Designing a minibinder against a DUF3124 domain-containing protein from Algoriphagus

A leucine sits on a β-strand of this target, just past a loop bearing two asparagines, and offers a greasy side chain on an otherwise largely polar surface. The target was a DUF3124 domain-containing protein from Algoriphagus, and the binder was a helical miniprotein of 65 residues.

Target sequence: MIGKMITSPQKAIIGVFLLFSLSACSKEGIQVELAEIKNNLVLFAVENHTDQDIYSIEFEITYYSTDKSLLKIDTVAYSKTTDVSGNIFPFVKVGEETTITYSMPQETSSASARVLEFKTE

Starting binder sequence: DEEEEEELVFAELQRLIREIGRLIKKNGGSEAEHQSIANKIYYLLFEGQDKEAIKFAKEVIKKYQ

Modelled complex:
């Protein structure tokens, strides 16, 4: 009758479900969203949800006109940076957000970007 | 006026970005390094910091010469 501690396979099964759901939600690990278009520039917000700093990354950027017609597709890569003092900064640190600002074709109404590859070293 | 001045600043920054790319390649740098520098320049321009964008671009050119 006394409720002893239950260490059962059912808890392991429940834990697997939660881990599977979390893995599906973090499948890409890097989220990229259009934040703003101004003049001839697009600004994307890039969030690093992986467990490591990102030192290099490559994006595919697709541009659309007002009627959703494809205008252009660009491939662009970014790397770590060095400030004037010689300090090295990754493209984006673990758990942080950064931006990419890129020149877009004329008449761009919207754009999207996806990660093609990235390196943590 | 303001629109004409903004177009001139954008054109000047594009010229400076191209020169930076040429210098980076001459010094053995990668296209990704060029784009990372261009990214900072474009972000300064996006934020309306025209003078800082030009200043940074010129400092980079001086560094790579």
């Amino acid at each position: 009758m006394i409720g002893k501690m239950i260490t059962s396979p059912q808890k392991a099964i429940i834990g697997v479900f939660l881990l599977f759901s979390l893995s599906a939600c973090s499948k890409e690990g890097i989220q990229v969203e259009l934040a703003e278009i101004k003049n001839n520039l697009v600004l994307f917000a890039v969030e690093n949800h992986t467990d490591q700093d990102i030192y290099s990354i490559e994006f595919e950027i697709t541009y659309y006109s007002t009627d959703k017609s494809l205008l252009k597709i660009d491939t662009v890569a970014y790397s770590k940076t060095t400030d004037v003092s010689g300090n090295i900064f990754p493209f984006v640190k673990v758990g942080e957000e950064t931006t990419i600002t890129y020149s877009m074709p004329q008449e761009t109404s919207s754009a999207s970007a996806r990660v093609l590859e990235f390196k943590t070293e | 006026d303001e629109e004409e001045e903004e177009e001139l600043v954008f054109a000047e920054l594009q010229r400076l970005i191209r020169e930076i790319g040429r210098l980076i390649k001459k010094n053995g740098g990668s296209e990704a390094e060029h784009q990372s520098i261009a990214n900072k320049i474009y972000y300064l321009l996006f934020e309306g910091q025209d003078k800082e964008a030009i200043k940074f671009a010129k400092e980079v050119i001086k560094k790579y010469q």

All structures and effects on binding described here came from computer modelling, and none was measured.

In the starting model, that leucine, target L41, lay against binder F10 from the first helix and Y42, L45 and F46 from the second. Earlier in the second helix, binder A32, Q35 and S36 followed the target strand running from V76 to S79, while binder N39 hydrogen-bonded to the backbone of target T99 and T101. Each mutant was made from the best design so far, called the parent, and compared with it.

Mutant 1. The substitutions Q35S and F46M were made together in the second helix. Binder Q35 had rested on target V76 and Y78, while F46 had covered target E36, K38, L41, L43 and T101, its backbone hydrogen-bonded to K38. The mutant ranked lower, and the starting design remained the parent. S35 kept Y78, lost V76 and gained a hydrogen bond to the backbone of target A77, and M46 reached the same residues as the phenylalanine. A flexible methionine may have filled that patch less well than a rigid ring, but either substitution could have been responsible.

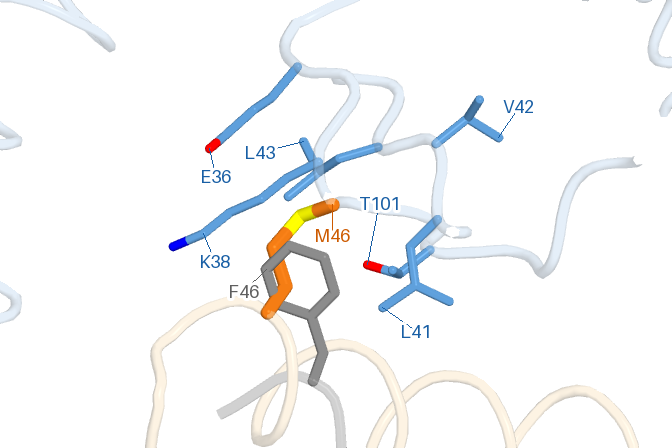
F46M is shown with target E36, K38, L41, V42, L43 and T101, with the old side chain in gray, the new one in orange and the target's residues in blue. Throughout, dashed lines are the polar contacts of just the one model drawn; the discussion ignores those that don't recur across predictions.

Mutant 2. E6Q neutralized a charge in the first helix, and G48E added one in the loop after the second. Neither original residue had any lasting contact with the target. The modelled interaction got stronger, and this mutant became the parent. E48 formed a salt bridge with target K38, while Q6 only grazed target N39. Pairing opposite charges at the edge of the interface was a plausible source of the gain, although the two substitutions were not tested apart.

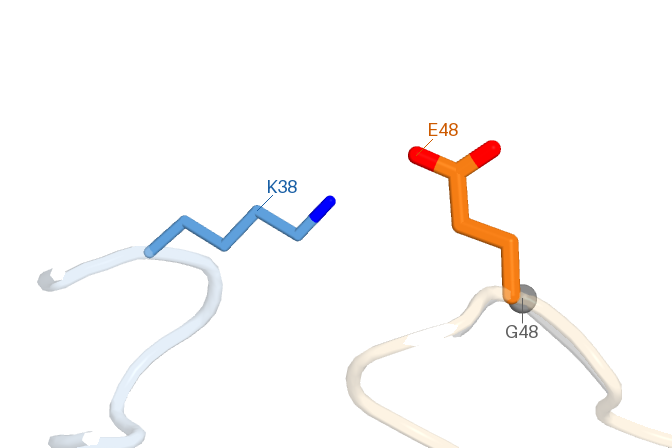
G48E is shown with target K38.

Mutant 3. Q14F in the first helix was combined with L45R in the second. Binder Q14 had just brushed target S103, and L45 had leaned on target L41. The pair scored far below the parent and was discarded. F14 found no stable partner, while R45 still lay against L41. Leucine against leucine buries nonpolar surface cheaply, whereas arginine brings a charged tip that needs water or a counter-charge. That mismatch was a likely cause, though the new ring at position 14 may have contributed.

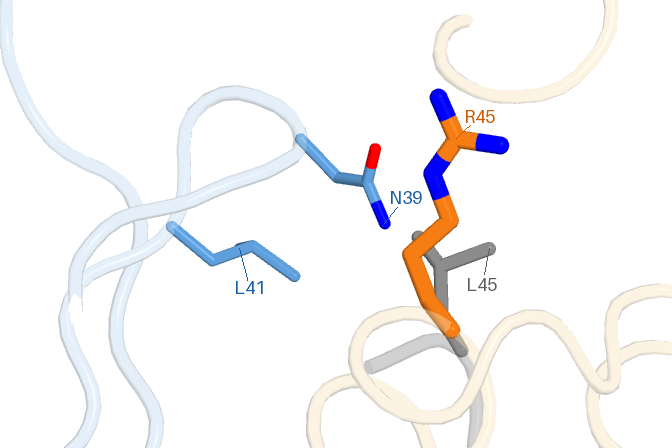
L45R is shown with target N39 and L41.

Mutant 4. Q35N shortened a side chain in the second helix by one methylene while keeping its amide. In this parent, the glutamine had lain against target Y78. The substitution was computed to be favorable and was carried forward. N35 touched both V76 and Y78 and hydrogen-bonded to the backbone of target A77. An exposed strand can leave backbone groups without partners, and the shorter amide seemed well placed to satisfy one while still packing against the neighboring side chains.

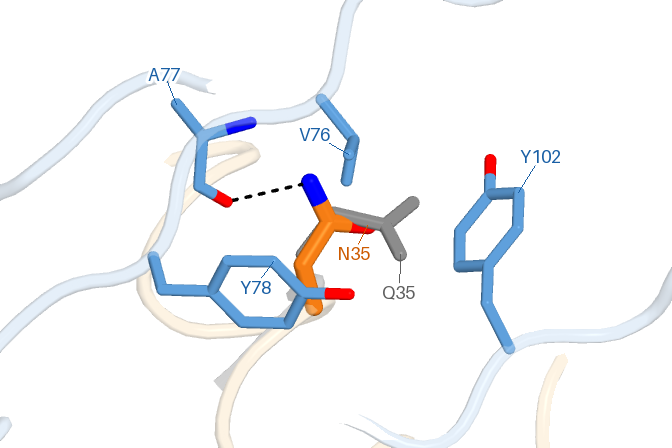
Q35N is shown with target V76, A77, Y78 and Y102.

Mutant 5. N35V put a branched, nonpolar side chain at the same position, where asparagine had contacted target V76, Y78 and the backbone of A77. The mutant ranked far lower, so N35 stayed. The modelling could not place this binder on the target with confidence, leaving no new contacts to interpret. Valine lacks the polar group shared by glutamine, serine and asparagine, and its branching near the backbone suits helices poorly. Either property might have mattered.

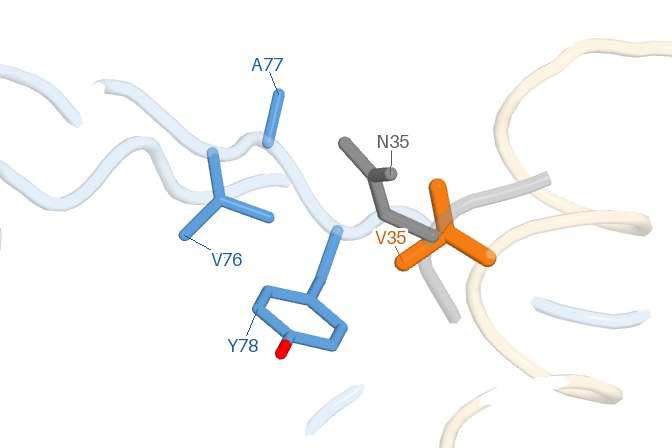
N35V is shown with target V76, A77 and Y78.

Mutant 6. Q6L in the first helix was paired with A32P near the start of the second. Binder Q6 had made only glancing contact with target N39, and A32 had sat against target A77 and Y78. The ranking was essentially unchanged, and the parent was kept. L6 settled against target N39, and P32 extended its contacts to target S79. Proline is often tolerated in the first turn of a helix, which may explain the lack of a penalty. The added contacts brought no net benefit.

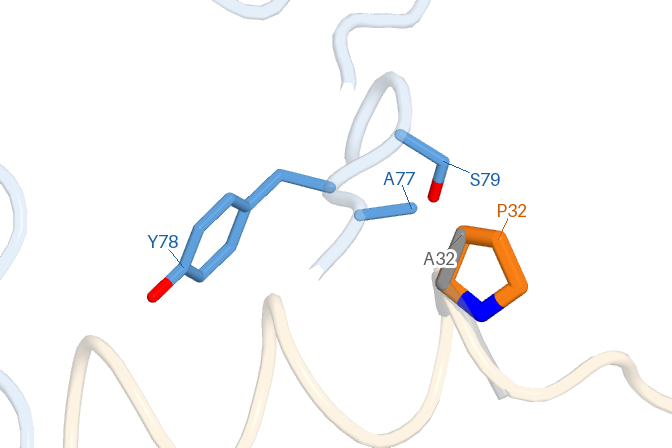
A32P is shown with target A77, Y78 and S79.

Mutant 7. A32L, made alone, enlarged the small binder side chain that faced target A77 and Y78. The modelled interaction got weaker, and alanine was retained. L32 touched A77, Y78 and S79, just as proline had, so the identity of its neighbors did not explain the difference. The helix probably ran close enough to the strand here that a compact residue fitted more easily than a projecting leucine.

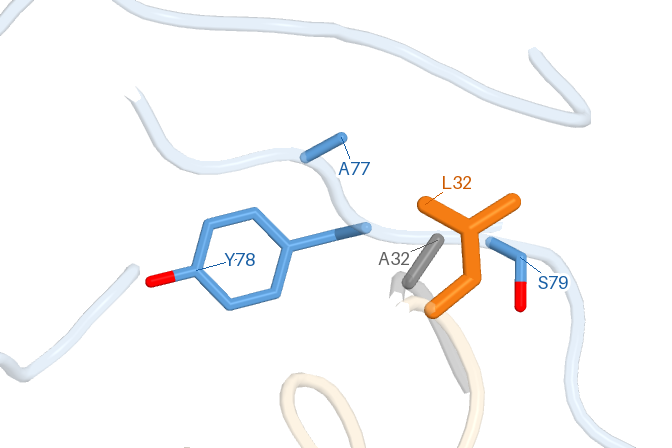
A32L is shown with target A77, Y78 and S79.

Mutant 8. K40S and Y42Q both altered the second helix. Binder K40 had rested on target T81, and the ring of Y42 had spanned target L41, T101 and S103. Together they were computed to be strongly unfavorable, and neither was kept. S40 no longer held any contact, while Q42 stayed on L41 and T101 and hydrogen-bonded to S103. Elsewhere, binder F10 lost its contact with target N40. The new hydrogen bond apparently could not repay the lost packing, though the cost could not be divided between the two positions.

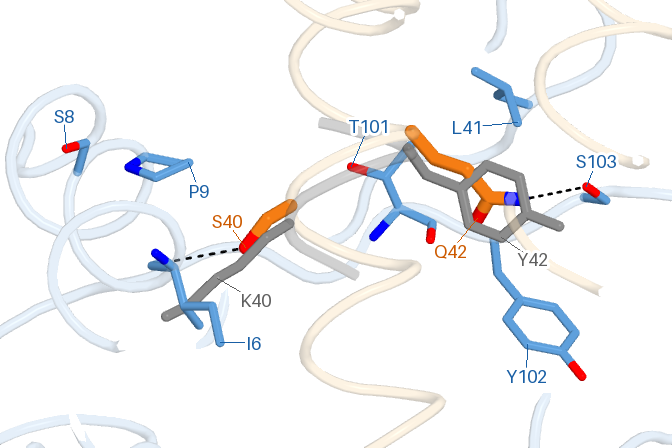
Y42Q and K40S are shown with target I6, S8, P9, L41, T101, Y102 and S103.

Mutant 9. K40M and Y43G were introduced in the same helix, where the lysine had touched target T81 and the tyrosine had covered target L43. This mutant scored below the parent and was set aside. M40 only skimmed T81, and G43, with no side chain, gave up L43 for a faint contact with target T101. Uncovering a hydrophobic residue and placing a flexible glycine within a helix were both plausible costs, but a share for K40M could not be excluded.

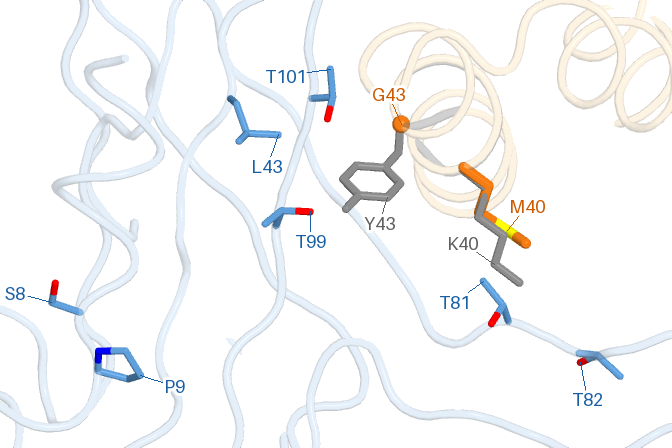
Y43G and K40M are shown with target S8, P9, L43, T81, T82, T99 and T101.

Mutant 10. E33D shortened an acidic side chain in the second helix, and E59A removed one from the third. Binder E33 had hardly reached target S79, and E59 had no persistent target contact. The mutant ranked level with the parent, which stayed in place. D33 made a hydrogen bond to S79, while A59 remained out of contact. An exposed hydrogen bond largely replaces bonds to water, which may be why this one made no evident difference.

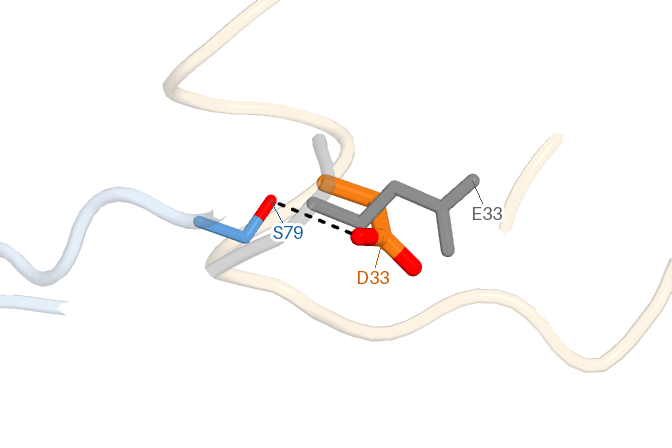
E33D is shown with target S79.

Mutant 11. S36T added a methyl group in the second helix, and D50N removed a charge in the third. Binder S36 had hydrogen-bonded to the backbone of target S79, while D50 had no regular partner on the target. The mutant scored above the parent and replaced it. T36 kept the backbone bond and also bonded to the S79 side chain, whereas N50 made no steady contact. Threonine may have held its hydroxyl in a better orientation, although an indirect effect of D50N remained possible. The salt bridge between binder E48 and target K38 disappeared, suggesting that it was not essential.

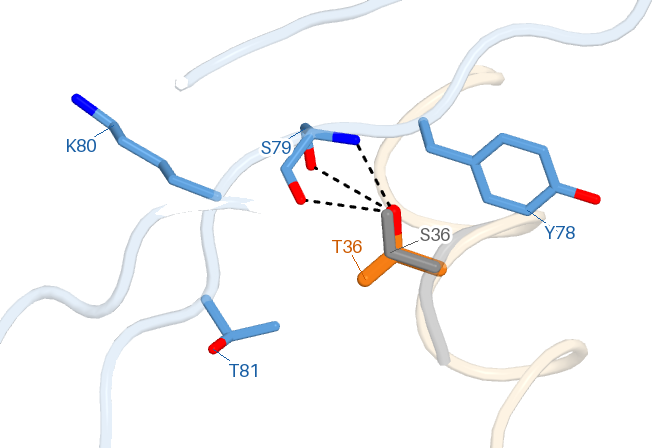
S36T is shown with target Y78, S79, K80 and T81.

Mutant 12. K26R exchanged one basic residue for another late in the first helix, where the lysine had not engaged the target. The modelled interaction was about as strong as before, and the substitution was not adopted. Arginine did not engage the target either. Preserving the charge at a position away from the interface presumably left little to change.

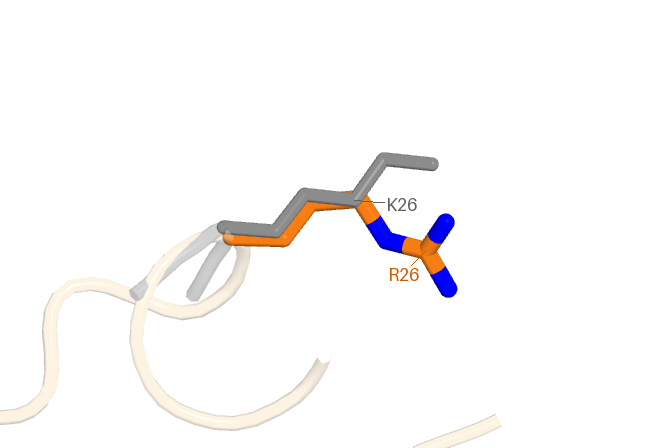
K26R is shown with no target residue near enough to be drawn.

Mutant 13. F46K replaced the binder ring that lay across target E36, K38, L41, L43 and T101, at the position whose backbone bonded to K38. The modelled interaction became much weaker, and phenylalanine stayed. K46 formed a salt bridge with E36 and still touched L43, but it lost L41, T101 and K38, including the backbone hydrogen bond. Binder N39 picked up a contact with target I100. Despite its charged neighbors, this patch appeared to favor broad nonpolar coverage over an ion pair.

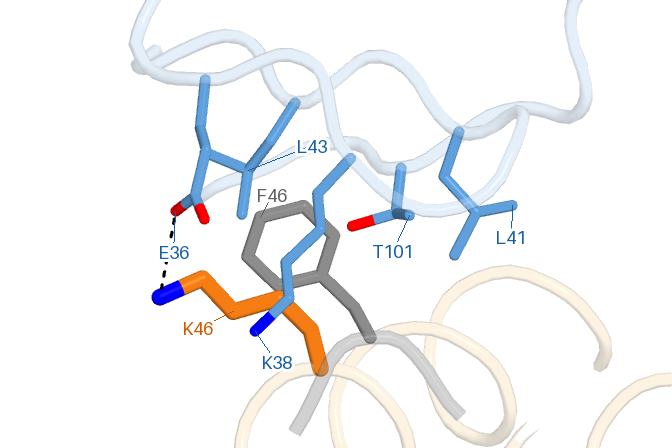
F46K is shown with target E36, K38, L41, L43 and T101.

Mutant 14. Y42E put an acid in place of the binder tyrosine resting on target L41, T101 and S103. It ranked far below the parent and was dropped. Like glutamine before it, E42 still touched L41 and T101 and hydrogen-bonded to S103. With no accompanying substitution, the loss could be assigned to this position. The flat ring probably buried more surface, and a carboxylate beside leucine would also have been costly to remove from water.

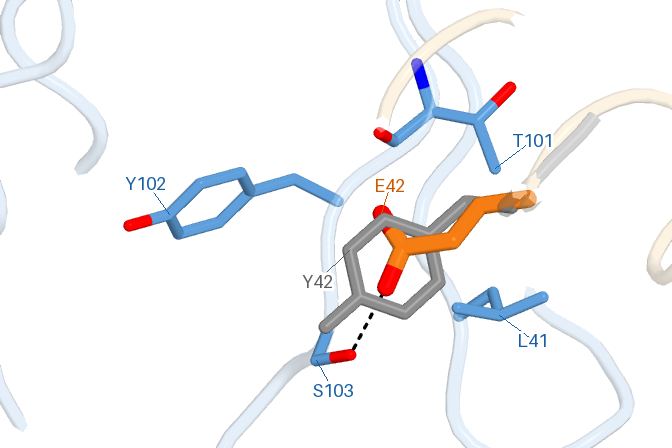
Y42E is shown with target L41, T101, Y102 and S103.

Mutant 15. E7Q and Q14E moved a negative charge along the first helix. Binder E7 had no stable target contact, while Q14 was hydrogen-bonded to target S103 in this parent. The pair was computed to be roughly neutral and was not carried forward. Q7 stayed clear of the target, and E14 preserved the bond to S103. A serine hydroxyl can partner either an amide or a carboxylate, which likely accounted for the tolerance.

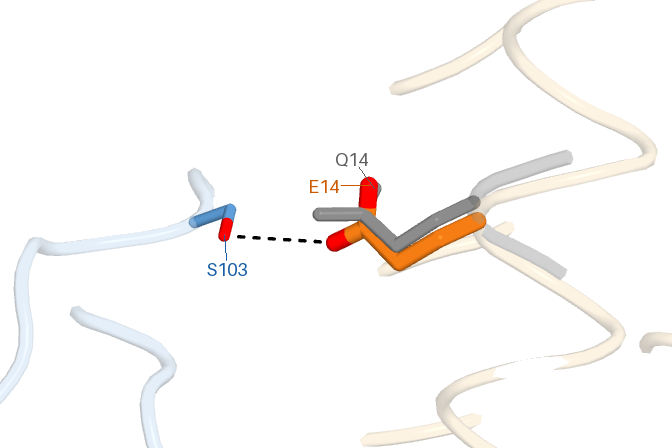
Q14E is shown with target S103.

Mutant 16. L8R in the first helix accompanied N35Q, a return to the starting residue in the second. Binder L8 had made no lasting target contact, while N35 had touched target V76 and Y78 and bonded to the backbone of A77. The mutant scored about even with the parent, which was retained. R8 found no partner, and Q35 kept V76 and Y78 but lost the hydrogen bond. The contacts did not explain why this reversal cost so little after the gain in mutant 4. L8R or the intervening substitutions may have compensated, so the advantage of asparagine seemed to depend on context.

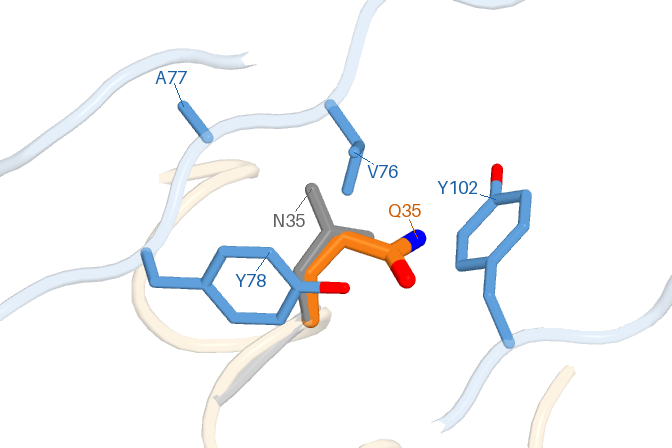
N35Q is shown with target V76, A77, Y78 and Y102.

Mutant 17. E31T, near the start of the second helix, was combined with Y42Q. Binder E31 had lightly touched target A77, and Y42 had covered target L41, T101 and S103. The combination was computed to be unfavorable, and the parent stood. T31 remained marginal at A77, Q42 again contacted L41 and T101 and bonded to S103, and binder N39 gained a contact with target I100. Loss of the ring was the likelier cause, since every mutant lacking it ranked lower. The drop was smaller than in mutant 8, where both the parent and the accompanying substitution differed.

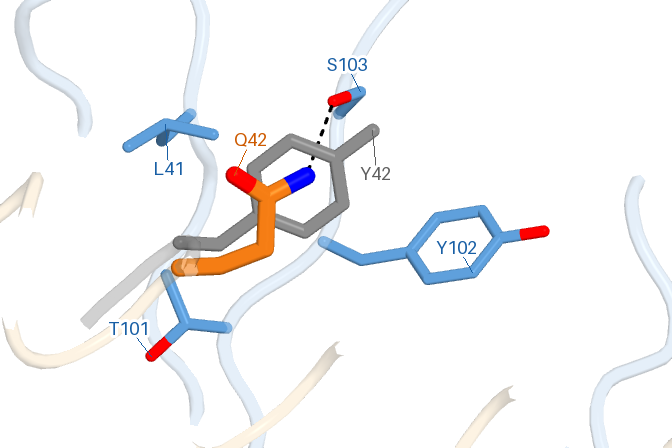
Y42Q is shown with target L41, T101, Y102 and S103.

The best design overall was mutant 11, which carried E6Q, Q35N, S36T, G48E and D50N. It ranked far higher than the starting design, and its interface was predicted with confidence.

Final binder sequence: DEEEEQELVFAELQRLIREIGRLIKKNGGSEAEHNTIANKIYYLLFEEQNKEAIKFAKEVIKKYQ

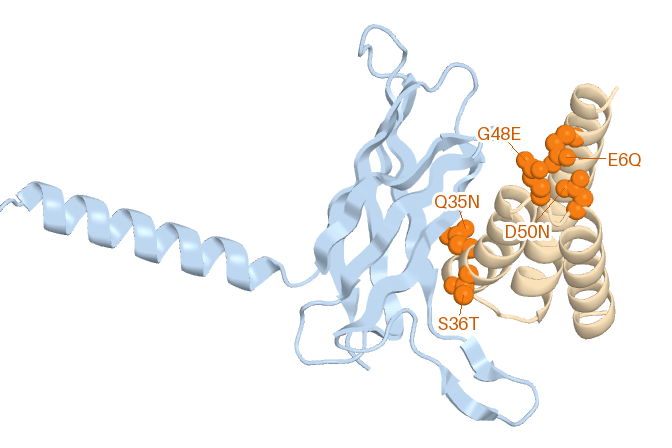
The whole final complex is shown with the target in pale blue, the binder in pale orange and the side chains that differ from the start as orange spheres.

The predictions favored a binder that covered the patch around target L41, L43 and T101 with large, mostly nonpolar side chains. Aromatic rings at binder positions 42 and 46 had the clearest support. L45 and Y43 also appeared useful, although each was changed only alongside another residue. Binder F10, against target N40 and L41, and binder N39, bonded to the backbone of target T99 and T101, belonged to the final interface but were never varied.

Along the target strand from V76 to S79, the predictions favored close-fitting side chains: a compact residue at binder position 32, an amide at 35, with asparagine preferred in one background, and probably threonine at 36 to hydrogen-bond with S79. Either glutamine or glutamate served at position 14, opposite target S103. The changes to avoid were leucine at 32, valine at 35 and, above all, trading the packing at 42 or 46 for a polar or charged group, even one that gained a hydrogen bond or a salt bridge.